User: The target is EspC, a type VII secretion protein from Micromonosporaceae: MPDIEVDVATVRRLQAAAAEAAAGLGGLHTAIAGAAEVPPGAFGHLPFASDILRDKYAEQVRGGMEMFRAGQDAFDRVGTSLGATADSYERNEQQIDAGFTAIRSGLGR
The starting design is an 85-residue minibinder: SDAEIFKRELREIIRYLNENGLTDYSDEEIEELLEEMAEDLESPFNPFVRAVFGYIREAREKGKSMEVIALVILATILIWKRLKA

Here is the predicted structure of the unmutated complex.
């Protein structure tokens, strides 16, 4: 098992997965938008009933599009946070290595 | 049927989410969710579940990792629950 606390590569892989997930939600947003452009033939022509069904359909499409966009944004933010975490780990490793080098130099005198 | 294929795929994905600590659905909760979402699969009045099924099929065909698929599906389950509220 790799050491999770030191494994920057794993954090970078999760960052990439979050970016791919954001793209997937973007694709879902596009698919729903496409469905809005071609109403299904199942609405029928009954007065009032067809209007109610059409309004419910439009409501579901709009709600889904908004939420897919929000999910896309959430994964983008997760990706940014994971990138910042990986960057921070890399800086801390460099700082720790520099500290050890300084200590060793002092002791090796 | 599409409904049975969808339920099979979704069950596998939710179990993956449970195994990785991202969700904690009981088997009973999983089956309830599968049935509820599958009822909407062919709905002419709600294209959400059909779109989710399309995503799963395309992602599998393109060889996306279970990690990516599971993250998208987690989000879509949360979204679907919000739309039903």
């Amino acid at each position: 098992m790799p050491d999770i606390e030191v494994d920057v590569a794993t954090v970078r892989r999760l960052q990439a997965a979050a970016a791919e997930a954001a793209a997937g939600l973007g694709g879902l947003h596009t698919a729903i938008a496409g469905a809005a452009e071609v109403p299904p033939g199942a609405f029928g022509h009954l007065p009032f009933a067809s209007d109610i069904l059409r309004d419910k359909y439009a409501e579901q499409v709009r709600g889904g599009m908004e939420m897919f966009r929000a999910g896309q944004d959430a994964f983008d933010r997760v990706g940014t946070s994971l990138g910042a975490t990986a960057d921070s780990y890399e800086r801390n490793e460099q700082q720790i290595d520099a500290g050890f080098t300084a200590i060793r130099s002092g002791l090796g005198r | 049927s599409d409904a049975e294929i969808f339920k099979r795929e979704l069950r596998e994905i939710i179990r993956y989410l449970n195994e990785n600590g991202l969700t904690d659905y009981s088997d009973e909760e999983i089956e309830e969710l599968l049935e509820e979402m599958a009822e909407d699969l062919e709905s002419p009045f709600n294209p959400f579940v059909r779109a989710v099924f399309g995503y799963i099929r395309e992602a599998r065909e393109k060889g996306k990792s279970m990690e990516v698929i599971a993250l998208v599906i987690l989000a879509t389950i949360l979204i679907w629950k919000r739309l039903k509220a």
How does it sit on the target?

Model: All structures and binding effects here are computed, not measured. The binder lays its third and fourth helices across the target's helices. On helix 3, P47, F48, A51 and Y55 cover a surface that includes target L28, I32, Y57 and F68. On helix 4, V68, L71, V72 and A75 follow target A17, A21 and L25, while I79, R82 and L83 gather around target M67. Binder K64 and E67 form salt bridges with target E20 and R13, and the binder's loop residue F45 rests against target F43 and L53.

User: What does V68I do to the binder?

Model: It is predicted to impair binding, so the starting design remains the incumbent, the best so far. Isoleucine meets target A17 and E20 just as valine does. Its extra carbon may fit poorly, but the contacts show no clear cause.

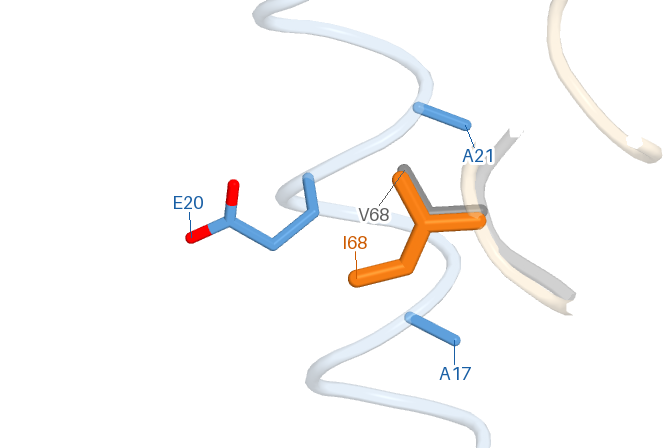
V68I beside target A17, E20 and A21, with the old side chain gray, the new one orange and target residues blue. These views use one predicted model apiece and draw its polar contacts as dashes; some don't hold up in repeat predictions, and the text doesn't count them.

User: And F48K, on helix 3?

Model: Computed binding goes up, and this mutant becomes the incumbent. Phenylalanine leans on target F68, whereas lysine lies along target I32, G64 and M67 and hydrogen-bonds to target Q60. Binder V52 takes over the contact with F68. Lysine plausibly suits the spot because its carbon chain can pack while its charged tip finds a polar partner.

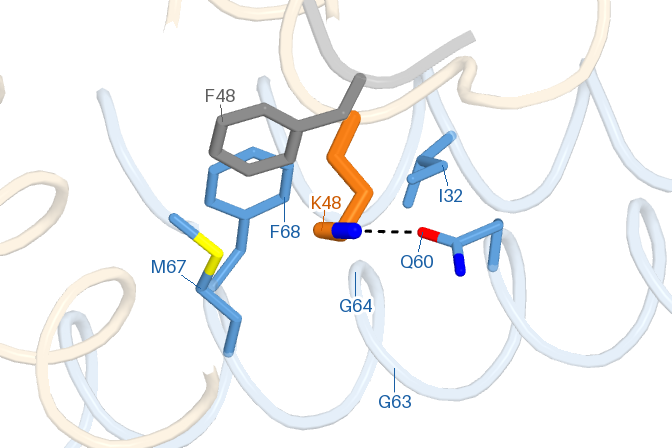
F48K among target I32, Q60, G64, M67 and F68.

User: What about I79W?

Model: Computed binding hardly moves, and I79 stays. Tryptophan touches the same target residues, M67 and A70, so the large ring finds no new partner from this part of helix 4.

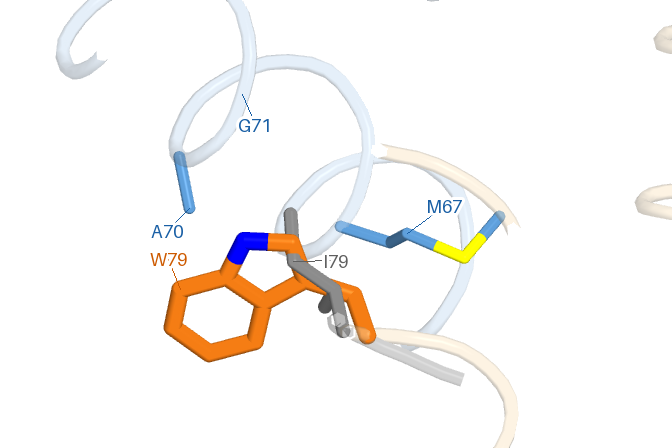
I79W near target M67, A70 and G71.

User: And a smaller residue there, I79V?

Model: Predicted binding is again about level, leaving the incumbent in place. Valine keeps target M67 but no longer reaches A70. Side-chain size seems to matter little here.

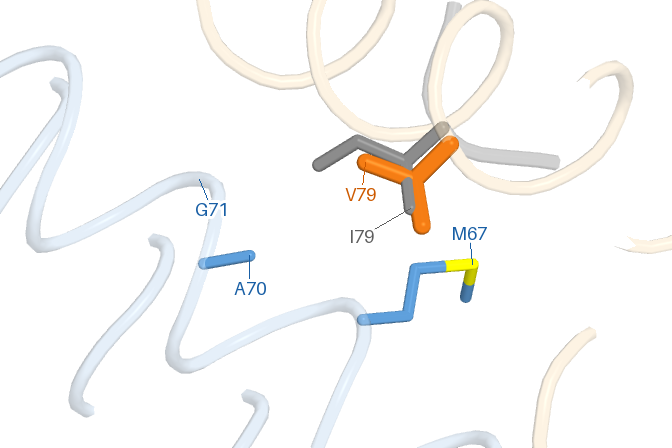
I79V with target M67, A70 and G71.

User: How does L71Y fare?

Model: This mutation is predicted to boost binding and is carried forward. From helix 4, tyrosine contacts target A17, A21 and F75, as leucine does. A flat ring may cover the small alanines more fully, though the unchanged partners leave that uncertain.

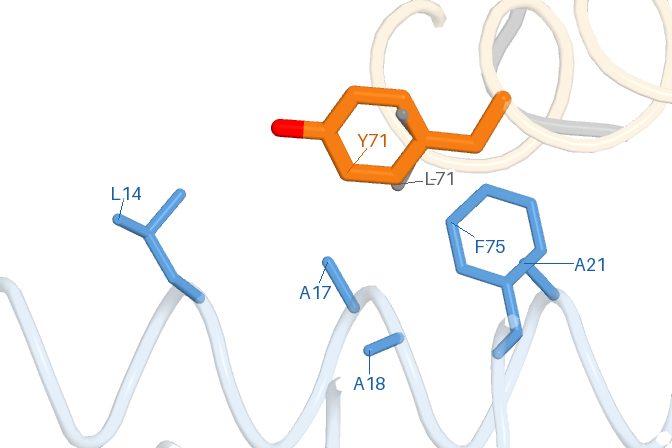
L71Y facing target A17, A21 and F75.

User: What happens with F45G, in the loop?

Model: Computed binding goes down sharply, and the incumbent keeps F45. Phenylalanine sits against target F43 and L53, but the mutant cannot be placed reliably on the target, so its contacts are unknown. Glycine both removes the side chain and loosens the backbone, and this mutant cannot separate those effects.

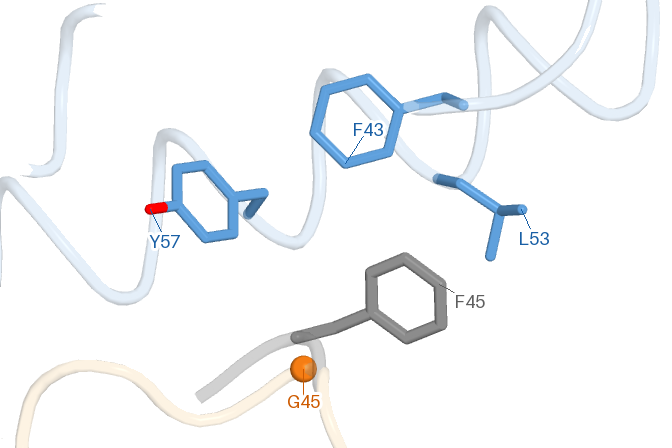
F45G laid onto the incumbent's pose, near target F43, L53 and Y57.

User: And next door, N46S?

Model: It is predicted to diminish binding, so N46 stays. Asparagine lies against target Q60 and hydrogen-bonds to it, while serine only grazes it. Serine is probably too short to make that bond from the loop.

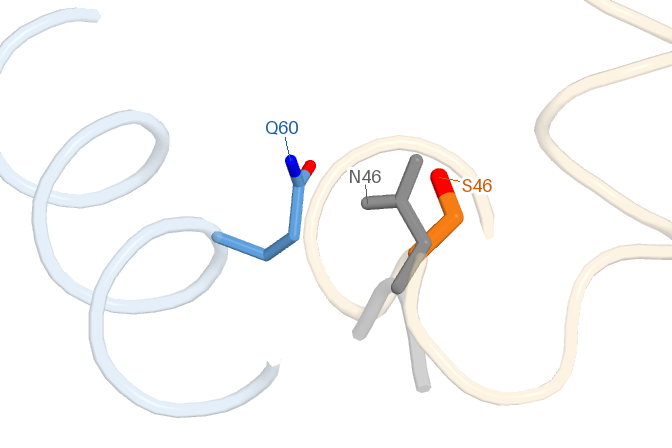
N46S beside target Q60.

User: What does A75Y do?

Model: It is predicted to improve binding and joins the incumbent. Alanine, on helix 4, touches target L25 and F75. Tyrosine keeps L25 and extends to target M67 and G71, hydrogen-bonding to their backbone. Glycine leaves a helix backbone exposed, which may give the ring room and its hydroxyl a partner. The gain comes even though binder N46 loses its bond to target Q60.

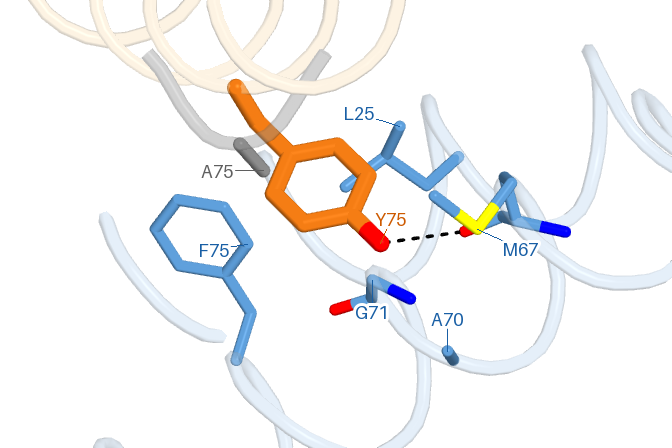
A75Y among target L25, M67, G71 and F75.

User: What if K48F now restores the original phenylalanine?

Model: Computed binding goes down steeply, so K48 is retained. Phenylalanine keeps target I32 and reaches F68, but gives up target G64 and the hydrogen bond to Q60. Binder F45 also comes away from target F43 and L53. Both directions of this swap favor lysine, suggesting that hydrophobic bulk cannot replace its reach and polar tip.

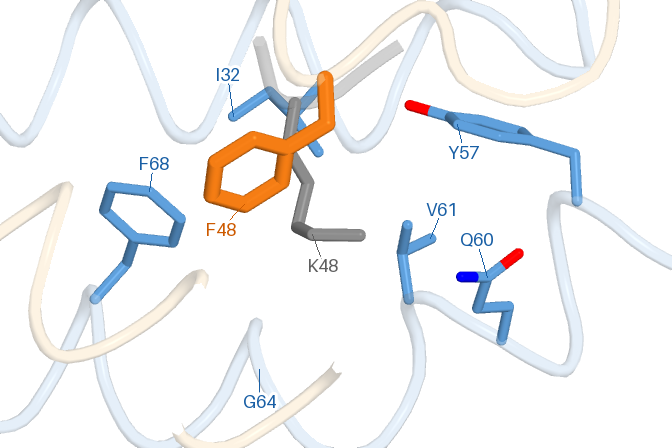
K48F with target I32, Q60, G64 and F68.

User: How about the pair A51V/I79Q?

Model: Together they are predicted to boost binding, and both are carried forward. On helix 3, alanine only brushes target L28 and A31, whereas valine settles against A31 and I32. Glutamine at 79 touches target M67, as isoleucine does, and binder N46 regains its bond to target Q60. Fuller packing by valine is a reasonable explanation, but neither mutation appears alone, so neither can take the credit.

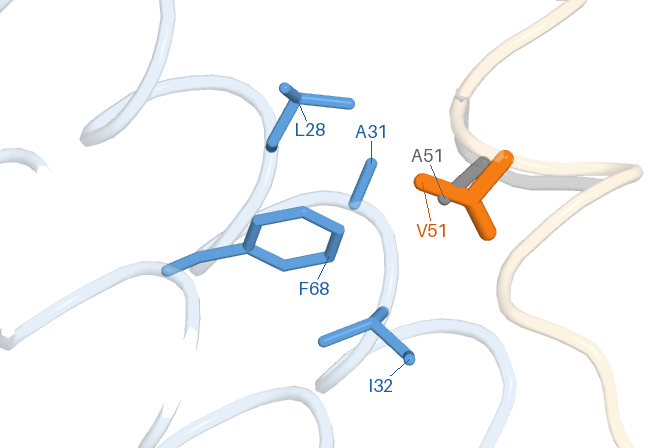
A51V beside target L28, A31, I32 and F68.

User: What comes of P44W?

Model: Predicted binding is essentially unchanged, and the incumbent stands. The loop proline scarcely reaches target Y57, while tryptophan rests on target A42. That contact may be offset by losses nearby, including the bond from binder N46 to target Q60.

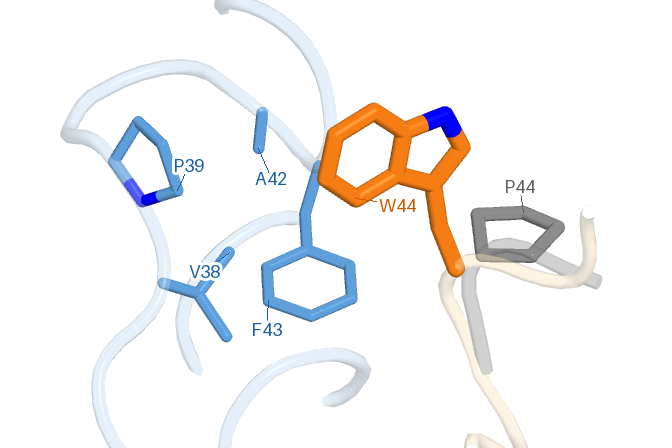
P44W near target V38, P39, A42 and F43.

User: And F45L/Y55R?

Model: This mutant is predicted to impair binding severely and is dropped. Leucine keeps target F43 and L53. On helix 3, tyrosine covers target G24 and L28, while arginine meets G27 and L28. The whole binder shifts, breaking the salt bridges to target E20 and R13. Replacing a flat ring over glycine with a flexible, charged chain could be responsible, though the mutations are not separated.

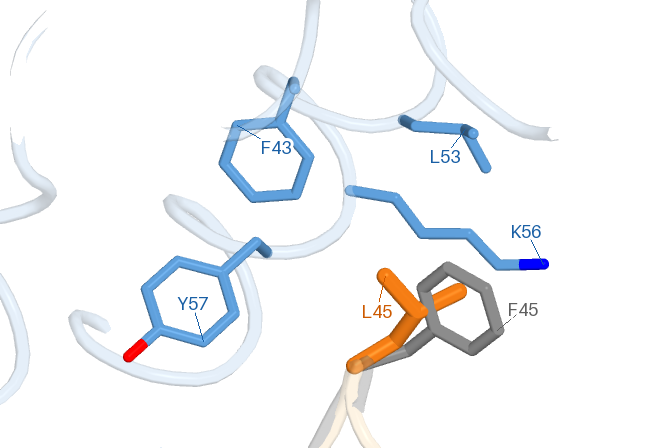
F45L with target F43, L53, K56 and Y57.

User: What about V72F, on helix 4?

Model: Computed binding goes down a long way, so V72 stays. Valine fits against target A21 and L25, while phenylalanine leaves A21 and lies on L25 and L28. The bond from binder N46 to target Q60 also disappears. The ring is probably too bulky where the helices come close.

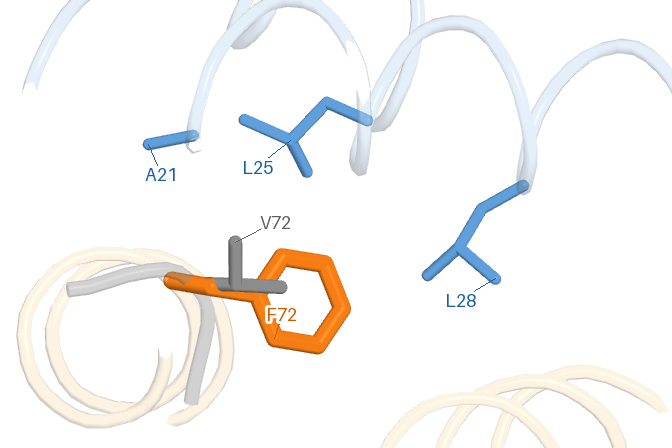
V72F facing target A21, L25 and L28.

User: How does F45L/V68E compare with the incumbent?

Model: The pair is predicted to diminish binding and is not kept. Leucine again holds target F43 and L53. Glutamate at 68 loses valine's contact with target A17 and puts a negative charge beside target E20. Repulsion is a likely cost, although F45L may contribute.

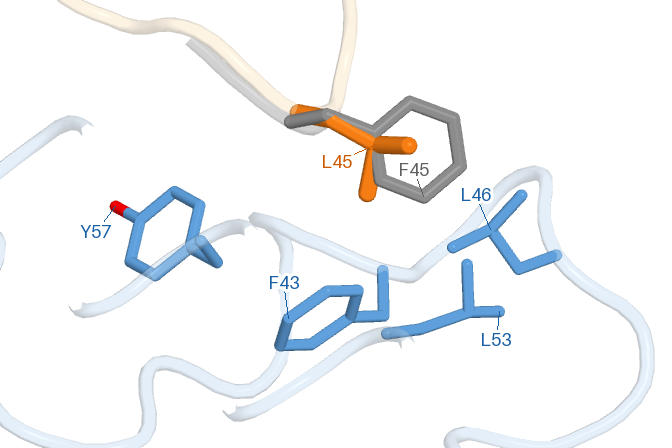
F45L near target F43, L46, L53 and Y57.

User: What does Y75A/Q79V do?

Model: Computed binding goes down, and the incumbent holds. Alanine returns to target L25 and F75, giving up tyrosine's packing and backbone hydrogen bonds at target M67 and G71. Valine at 79 still touches M67. The earlier single mutants at these positions suggest that losing tyrosine is the main cost.

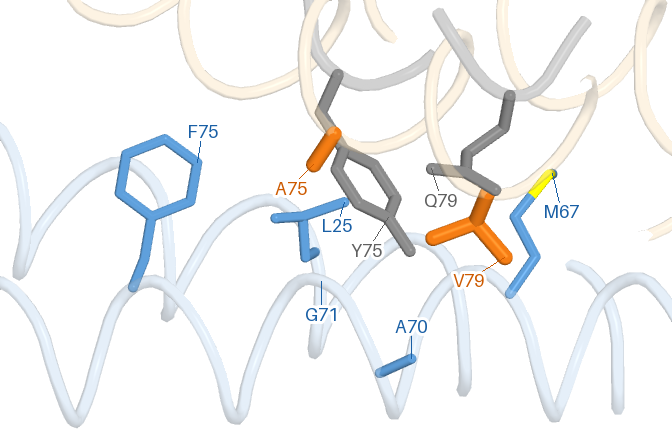
Y75A/Q79V among target L25, M67, G71 and F75.

User: And F45A by itself?

Model: Computed binding stays about the same, and F45 remains. Alanine loses target F43 and L53 and only skims K56, Y57 and Q60, so the ring's packing appears dispensable. That recasts F45G: its large penalty more likely comes from a loosened loop than from the missing ring.

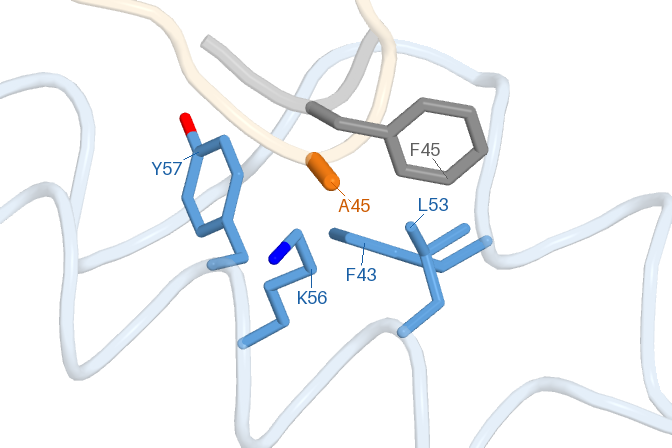
F45A beside target F43, L53, K56 and Y57.

User: What about Y55H?

Model: It makes no real difference to predicted binding, so Y55 stays. Histidine covers target G24 and L28 as tyrosine does. Set beside the arginine-containing mutant, this suggests that a flat ring is what suits the spot.

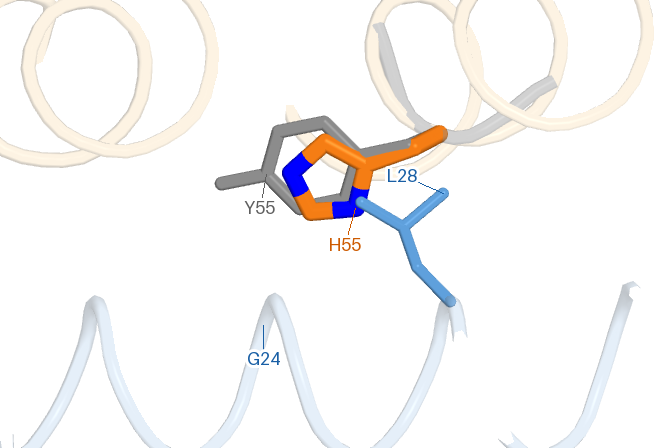
Y55H over target G24 and L28.

User: How does V72P fare?

Model: Proline is predicted to impair binding and is not adopted. It keeps valine's contacts with target A21 and L25, but binder V68 and Y71 both lose target A17. Proline lacks the backbone NH that a helix uses for hydrogen bonding, so it may distort helix 4.

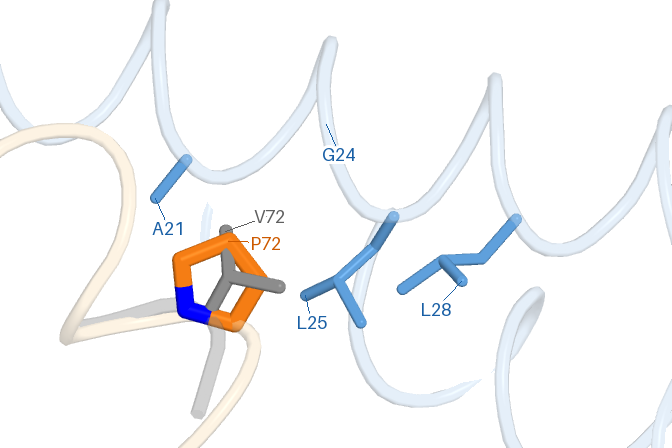
V72P near target A21, G24, L25 and L28.

User: And P44L?

Model: Computed binding holds roughly steady, and the incumbent is unchanged. Proline lightly touches target Y57, and leucine makes only glancing contact with target A42 and Y57. As with tryptophan, this loop position seems peripheral.

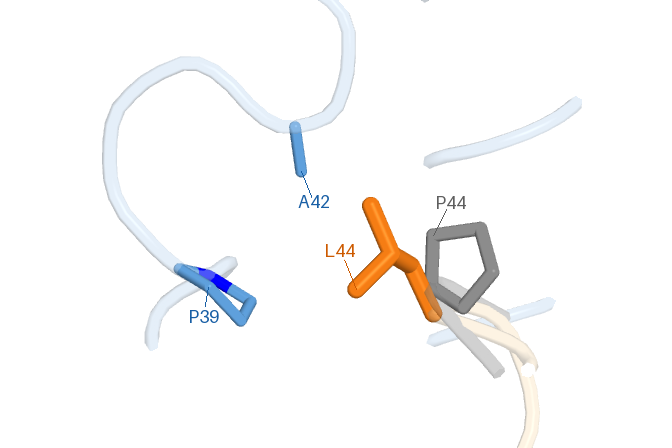
P44L beside target P39 and A42.

User: Which design comes out best overall?

Model: The one carrying F48K/A51V/L71Y/A75Y/I79Q, which has a confidently modelled interface and is predicted to bind far better than the start. Its sequence is: SDAEIFKRELREIIRYLNENGLTDYSDEEIEELLEEMAEDLESPFNPKVRVVFGYIREAREKGKSMEVIAYVILYTILQWKRLKA

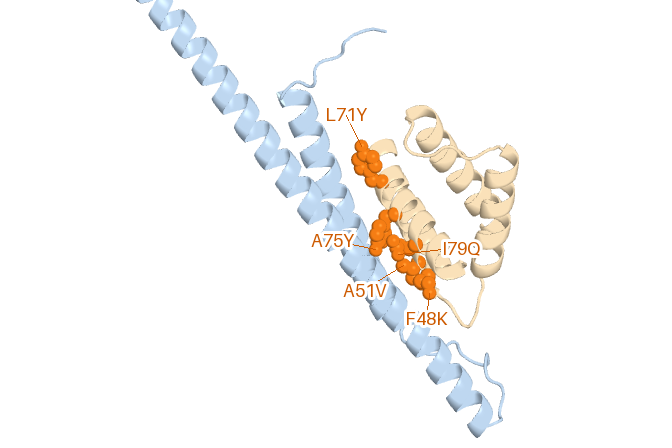
The final complex, with the target pale blue, the binder pale orange and the side chains that differ from the start as orange spheres.

User: What does this target want from a binder?

Model: The predictions favor two helices packed closely on a surface rich in alanine and glycine, with a few well-placed hydrogen bonds. In and just before helix 3, they favor binder N46 and K48 as polar partners for target Q60, P47 and V51 as compact residues against target I32, and a flat ring at 55 over target G24 and L28. On helix 4, they favor small valines at 68 and 72, tyrosine at 71 against target A17 and F75, and tyrosine at 75 reaching the backbone of target M67 and G71. Binder K64 and E67 supply opposite charges for target E20 and R13.

Binder positions 44 and 79 tolerate varied side chains, and 45 accepts alanine. The predictions argue against glycine at 45, serine at 46, phenylalanine at 48, extra bulk at 68 or 72, and proline at 72. With less certainty, since the evidence comes from paired mutations, they also disfavor arginine at 55 and a negative charge at 68 beside target E20.